Interviewer: The starting design is a 67-residue minibinder against the bacterial medium/long-chain acyl-CoA thioesterase YigI.

Target: MTTDLSDFAHGIFKAQPFSMFLGAELTSVGPGSAEIRISNRPEIQQQHGFVHGGVLSYLADNALTFAGGLALGGDALTAEYKINYIKPAVGDVVIARAQATATTRRQAVCQCSIYVASPEGDERLVAVAQGTIVTAGERPAQED

Starting design: SDEDEVTPEEFKELARTNESAAEMIAFAAQRAKDDGEDLDLEELYYRLMRSRFMRELFRFLKRRAQQ

Here is the predicted structure of the unmutated complex.
């Protein structure tokens, strides 16, 4: 199911060269929420065949930033985040789901859970993250 | 361009007719309430249109409504 917000956000997502290089897809958005998926493949795996932790970190970073940006209604940047890797990421699809959980005028605190889905669609949690997303470009014109 | 700017009347129409606009506006209204402000739809228009992101989003929604 696609919405006008989803189509708008997808246009922004496709302009990210790194996301396109990784084969990431923005699969759902709402006010203050985002879902990003990557199909597993050898090129994103580490030496034991698990999805590389750096890919999980990319997913957390980008999903947190999209959720925060949608919550703040503006261009947004990750100020900081922390990720906890919980289980080896083994499966067909890696799924990051992020949501803003607290918002002020200039920042959003967001959470992200990362799952791996089996071919049957069973999902296992493999990482969790929390981060602070800040506005990048809004400035009042009061000093004129 | 300034000619594509969404007017208060167009914003209110999108709020009634477009699911994405309604969701973003409801979210913004809730954020304002969390900050102690009970904004009506016209006040939300002026608050939201300060943001370039929101102006671009609502221009996009307006153009989709014309297709």
């Amino acid at each position: 199911m696609t919405t006008d917000l989803s189509d708008f956000a997808h246009g922004i997502f496709k302009a990210q060269p790194f996301s396109m290089f990784l084969g990431a897809e923005l699969t759902s958005v709402g006010p203050g929420s985002a879902e990003i998926r990557i199909s597993n493949r050898p090129e994103i795996q580490q030496q034991h065949g698990f999805v590389h932790g750096g890919v999980l970190s990319y997913l957390a970073d980008n999903a947190l930033t999209f959720a925060g940006g949608l919550a703040l209604g503006g261009d947004a940047l990750t100020a900081e985040y922390k990720i906890n890797y919980i289980k080896p990421a083994v499966g067909d699809v890696v799924i990051a789901r992020a949501q803003a959980t607290a918002t002020t005028r200039r920042q959003a605190v967001c959470q992200c859970s990362i799952y791996v889905a089996s071919p049957e669609g069973d999902e296992r949690l493999v990482a969790v993250a929390q981060g602070t997303i800040v506005t990048a470009g809004e400035r009042p014109a009061q000093e004129d | 361009s300034d000619e594509d700017e969404v007017t208060p009347e167009e914003f209110k129409e999108l709020a009634r007719t477009n699911e994405s606009a309604a969701e973003m506006i409801a979210f913004a209204a809730q954020r304002a309430k969390d900050d102690g402000e009970d904004l009506d739809l016209e006040e939300l228009y002026y608050r939201l249109m300060r943001s370039r992101f929101m102006r671009e989003l609502f221009r996009f929604l307006k153009r989709r409504a014309q297709q």

How does it sit?

Designer: Structures and effects on binding are all computed here, not measured. The binder's second helix lays M24 and F27 against a patch formed by target L5, P31 and A71. Its fourth helix lines up F53, E56, L57 and F60 around target F8, with R64 pairing with target D4 and D7. The loop before that helix touches target G73.

Interviewer: What does F60R do?

Designer: The mutant is expected to be a much weaker binder. F60, in the fourth helix, rests against target D4, D7 and F8, and with arginine there is no reliable bound pose. A positive charge might seem suited to the aspartates, but the ring's nonpolar packing probably matters more.

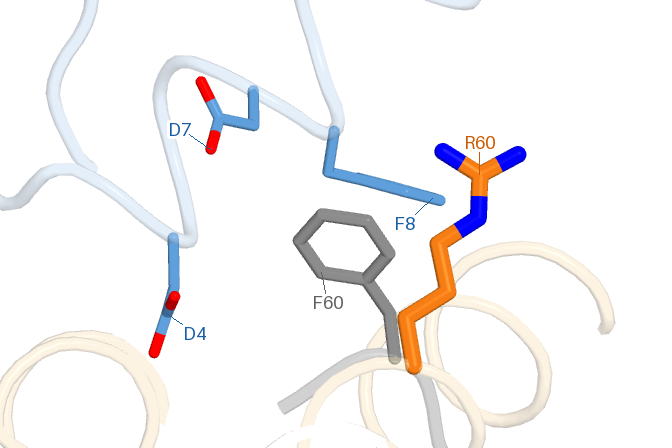
F60R beside target D4, D7 and F8, with the old side chain gray, the new one orange and target residues blue. Here and below, any dashes link polar atoms that lie close in one sampled model; the text counts only contacts that most of the models share.

Interviewer: And N18K+R47K?

Designer: Binding becomes far less likely, by the model. Loop residue N18 hydrogen-bonds to target D4, while R47, in the third helix, lies near the like-charged target R105. The mutant has no dependable placement. Lysine may fail to replace asparagine's short hydrogen bond, but the two mutations cannot be separated.

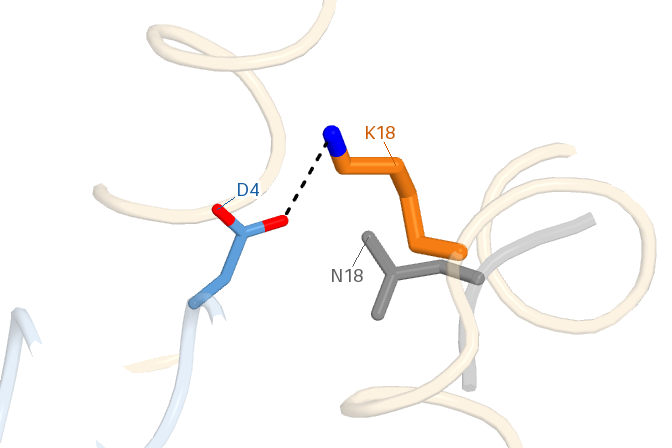
N18K with target D4.

Interviewer: How does E23F+F53M fare?

Designer: It is expected to bind about as well as the start, which stays the best design so far. Position 23, in the second helix, switches from target P31 to L5. In the fourth helix, M53 keeps target F8, I12 and G74, trading L70 and G73 for D75. Binder S20 and R64 gain contacts while F27 and R31 lose some, so the changes may cancel.

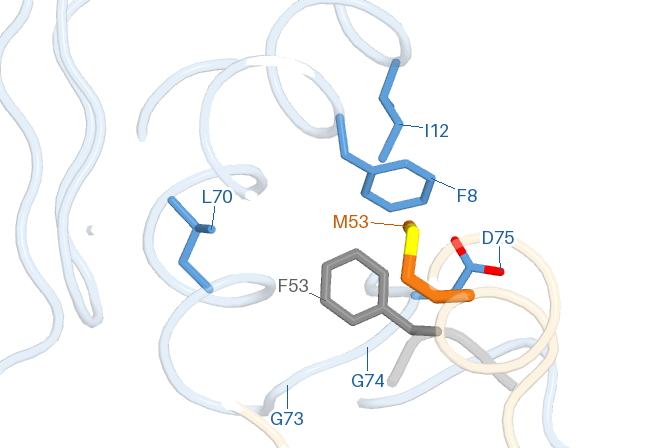
F53M with target F8, I12, L70, G73, G74 and D75.

Interviewer: What about L57K?

Designer: A much weaker binder is expected. L57 lies along the fourth helix against target L5 and F8, and the mutant finds no convincing pose. Burying a charge between those greasy side chains is probably too costly.

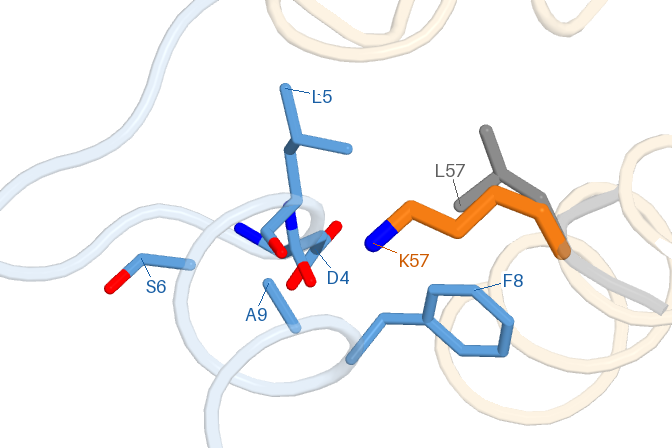
L57K overlaid on the earlier pose, near target D4, L5 and F8.

Interviewer: And L57F at the same position?

Designer: By the model, it is about as likely to bind as the start, and it is not kept. Phenylalanine touches target L5 and F8 just as leucine does. Binder R50 gains a backbone hydrogen bond with target R139, and R64 packs against target D7, without net benefit. The site seems to need hydrophobicity, with some latitude in size.

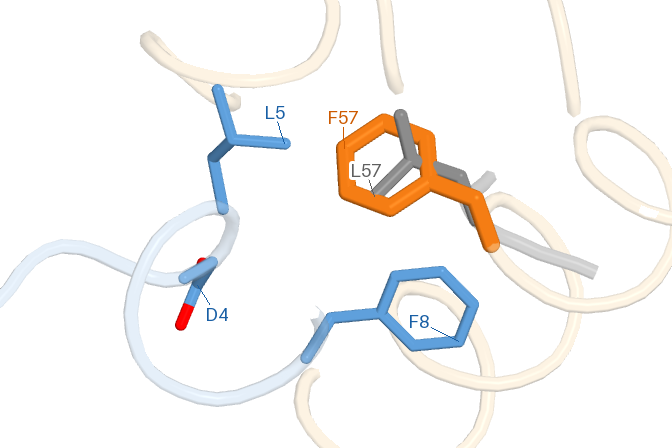
L57F with target D4, L5 and F8.

Interviewer: What happens with R31P?

Designer: This mutant is expected to be a weaker binder. From the second helix, R31 hydrogen-bonds to the backbone of target A71 and T104 and leans on T103. Proline holds no lasting contact, and new ones from binder S20 and F27 do not compensate. It lacks arginine's reach and hydrogen-bond donors, and may also strain the helix.

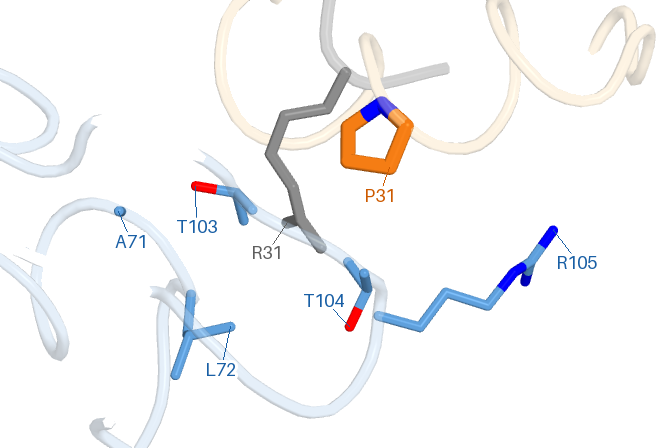
R31P with target A71, L72, T103, T104 and R105.

Interviewer: How about F60M?

Designer: The model makes it less likely to bind. Methionine keeps target D4 and F8 but loses D7, although binder R64 now packs there. A flexible nonpolar chain preserves a bound pose where arginine does not, yet apparently covers this surface less well than a flat ring.

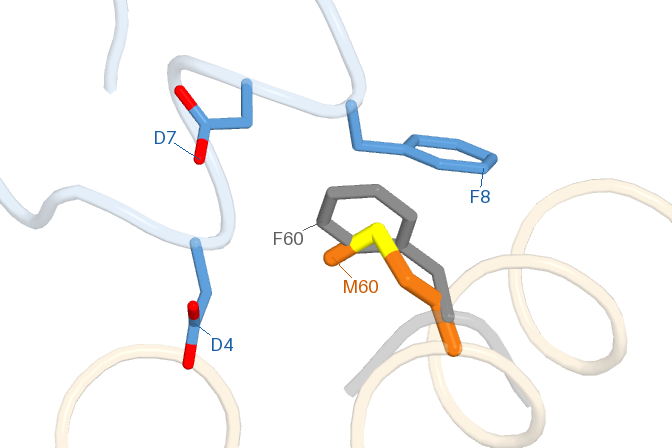
F60M with target D4, D7 and F8.

Interviewer: What does F53Y do?

Designer: It is expected to be a weaker binder. Tyrosine touches the same target residues as phenylalanine, F8, I12, L70, G73 and G74, so the contacts do not explain the drop. Possibly the hydroxyl fits poorly in this largely nonpolar spot.

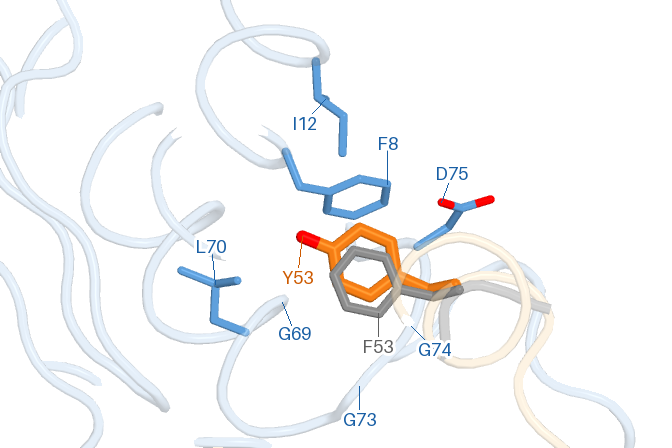
F53Y with target F8, I12, L70, G73 and G74.

Interviewer: And E23F+L61Q?

Designer: That pair is much less likely to bind, by the model. The starting E23 touches target P31, and L61, in the fourth helix, touches target D4. The mutant has no trustworthy pose. E23F is tolerated alongside F53M, which casts suspicion on the polar glutamine, but L61Q is never seen alone.

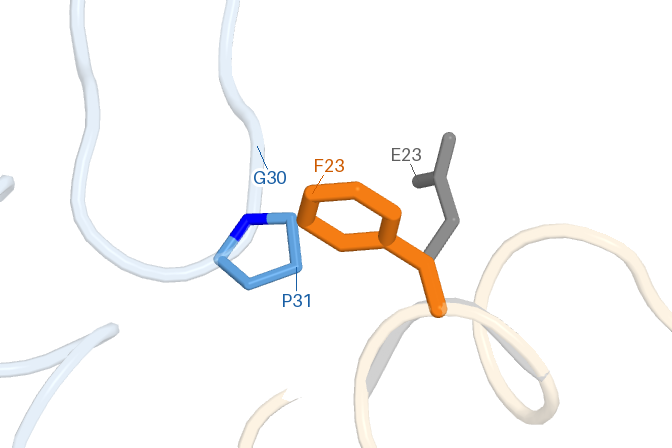
E23F overlaid on the earlier pose, beside target G30 and P31.

Interviewer: What about F53M by itself?

Designer: It is expected to be a stronger binder and becomes the best design so far. Methionine keeps target F8 and G74 but gives up I12, L70 and G73, while binder R64 adds packing against target D7. Fewer partners do not explain a gain, though a flexible chain may settle against the glycine loop more easily than either ring. The result also suggests that E23F offsets this benefit when the two are combined.

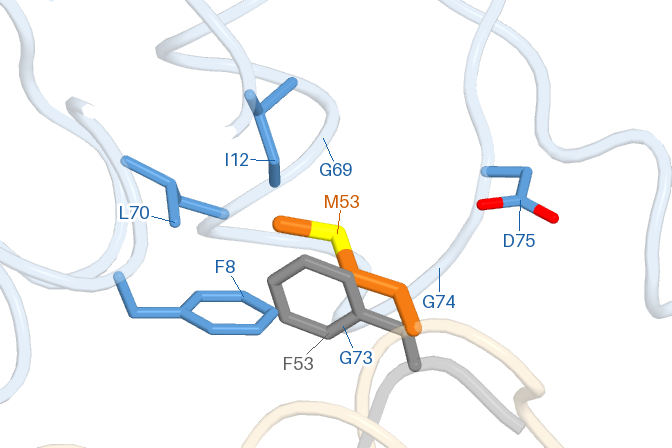
F53M with target F8, I12, L70, G73 and G74.

Interviewer: With M53 in place, what does F27Q+D35N do?

Designer: The expectation is a much weaker binder. Both positions are in the second helix. Q27 keeps target P31 but loses A71, and binder R31 loses its hydrogen bond to the target T104 backbone. Position 35 only grazes target R105 either way. Losing the ring is a plausible cause, though removing a negative charge near that arginine could contribute.

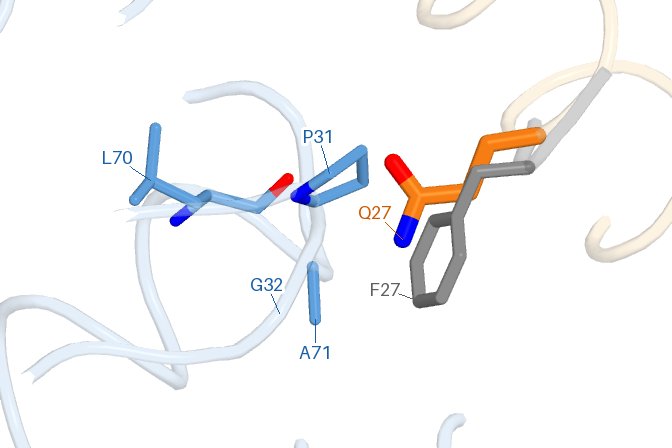
F27Q with target P31, G32, L70 and A71.

Interviewer: And F27Y?

Designer: This one is more likely to bind, by the model, and joins F53M in the best design so far. Tyrosine preserves the ring's packing against target P31 and A71. Nearby, binder R31 exchanges a hydrogen bond to the target L72 backbone for one to T103. The hydroxyl has no evident target partner, so the benefit may be indirect.

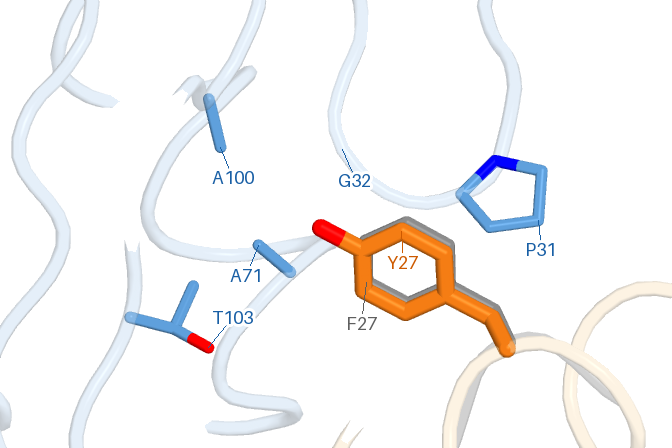
F27Y with target P31, A71 and T103.

Interviewer: What comes of S51A+R55W?

Designer: The mutant is expected to be a stronger binder, and both mutations are carried forward. In the loop, alanine replaces serine's hydrogen bond to the target G73 backbone with packing. In the fourth helix, R55 has no steady partner, whereas tryptophan lies against target R139. Binder M49 and R50 also gain backbone hydrogen bonds to R139, and R50 forms a salt bridge with target E138, although binder R52 loses its bridge to target D75. Aromatic rings pair well with arginine, so tryptophan may help secure this target loop, but neither mutation can take sole credit.

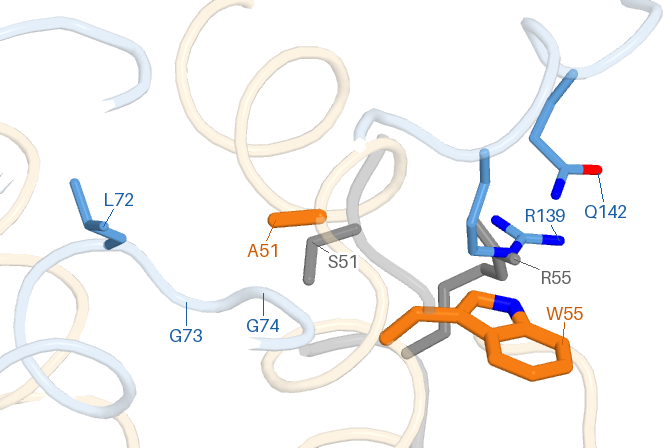
S51A+R55W with target G73, G74 and R139.

Interviewer: How does R64Y compare with that design?

Designer: It is less likely to bind, by the model. Near the end of the fourth helix, R64 forms salt bridges with target D4 and D7. Tyrosine packs against D4 and hydrogen-bonds to D7, while binder M24 loses target L5. A neutral group seems a poorer match for this acidic pair.

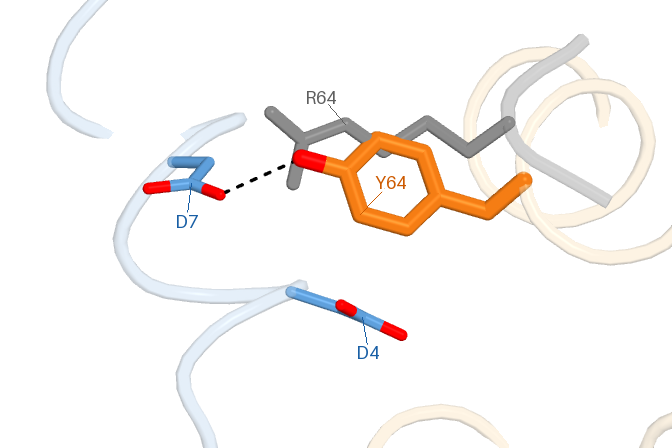
R64Y with target D4 and D7.

Interviewer: What about E56L+F60Y?

Designer: A weaker binder is expected. L56 touches target F8 as glutamate does, but Y60 keeps only F8, losing D4 and D7. Binder R31 and R64 also lose packing against target L72 and D7, respectively. The hydroxyl may displace the ring, although E56L could share the blame.

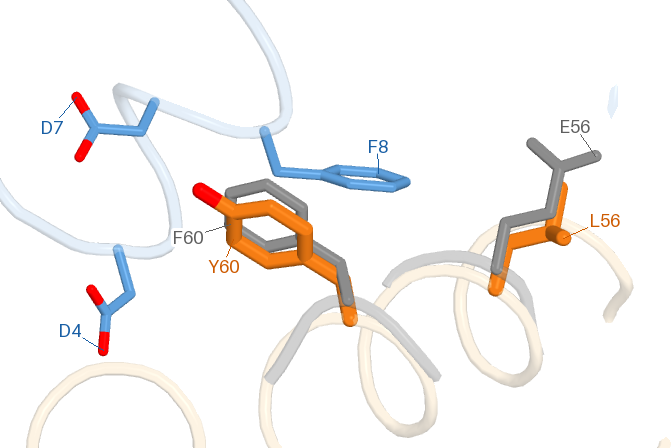
E56L+F60Y with target D4, D7 and F8.

Interviewer: And F60K?

Designer: By the model, it is far less likely to bind. Phenylalanine's packing against target D4, D7 and F8 gives way to no credible pose. As with arginine, attraction to the aspartates apparently cannot replace the ring.

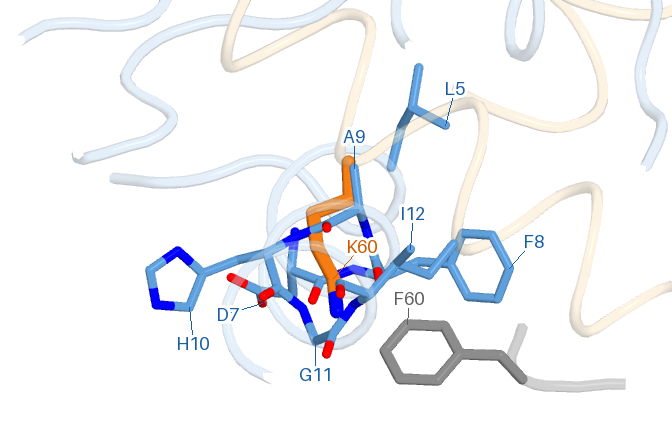
F60K overlaid on the earlier pose, near target D7 and F8.

Interviewer: What does R50L do?

Designer: It is expected to be a much weaker binder, with no well-defined complex. In the best design so far, R50, in the third helix, packs and forms a salt bridge with target E138, and its backbone bonds to target R139. Leucine removes a like charge near target R105, but losing the salt bridge probably outweighs that relief.

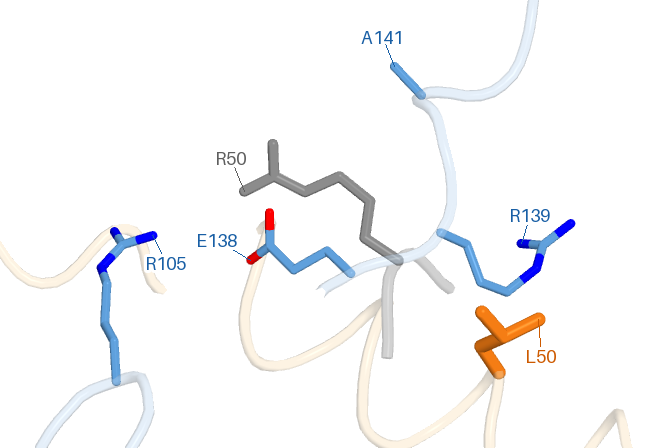
R50L overlaid on the earlier pose, near target R105, E138 and R139.

Interviewer: And R47H+R52H?

Designer: Binding is much less likely, by the model, and no reliable pose emerges. R47 has no steady target contact in the best design so far, while R52, early in the fourth helix, packs against target D75 and R139 despite sharing the latter's charge. The shorter, mostly neutral histidine may fail to reach them, but the effect of R47H is not separated out.

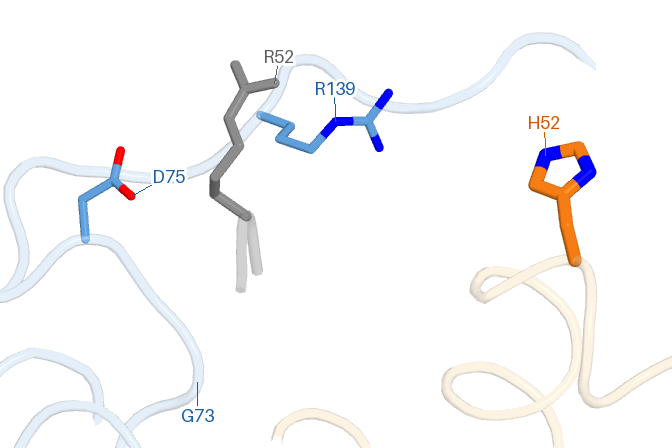
R52H overlaid on the earlier pose, near target G73, D75 and R139.

Interviewer: Which design is best overall?

Designer: The one carrying F27Y+S51A+F53M+R55W. It is expected to be a much stronger binder than the start, and its interface is predicted with confidence. In this complex, M53 touches target G69, L70 and G73 as well as F8 and G74.

Final design: SDEDEVTPEEFKELARTNESAAEMIAYAAQRAKDDGEDLDLEELYYRLMRARMMWELFRFLKRRAQQ

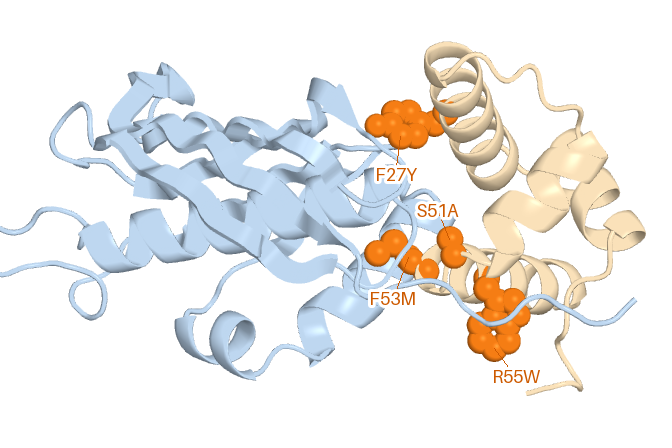
The whole final complex, with the target pale blue, the binder pale orange and side chains that differ from the start as orange spheres.

Interviewer: So what does this target want from a binder?

Designer: The predictions favor nonpolar side chains around target L5 and F8: methionine at binder position 53, leucine or phenylalanine at 57, and phenylalanine at 60. Beside them, arginine at 64 suits target D4 and D7. Against target P31 and A71, they favor a ring at 27, preferably tyrosine, with arginine at 31 bonding to the nearby backbone. Along target G73, E138 and R139, they favor arginine at 50 and the combination of alanine at 51 with tryptophan at 55.

They disfavor positive charges at 57 or 60, methionine at 60, proline at 31, leucine at 50, and tyrosine at 53 or 64. Binder N18, R47, R52 and L61 are worth keeping too, though that evidence comes only from paired mutations.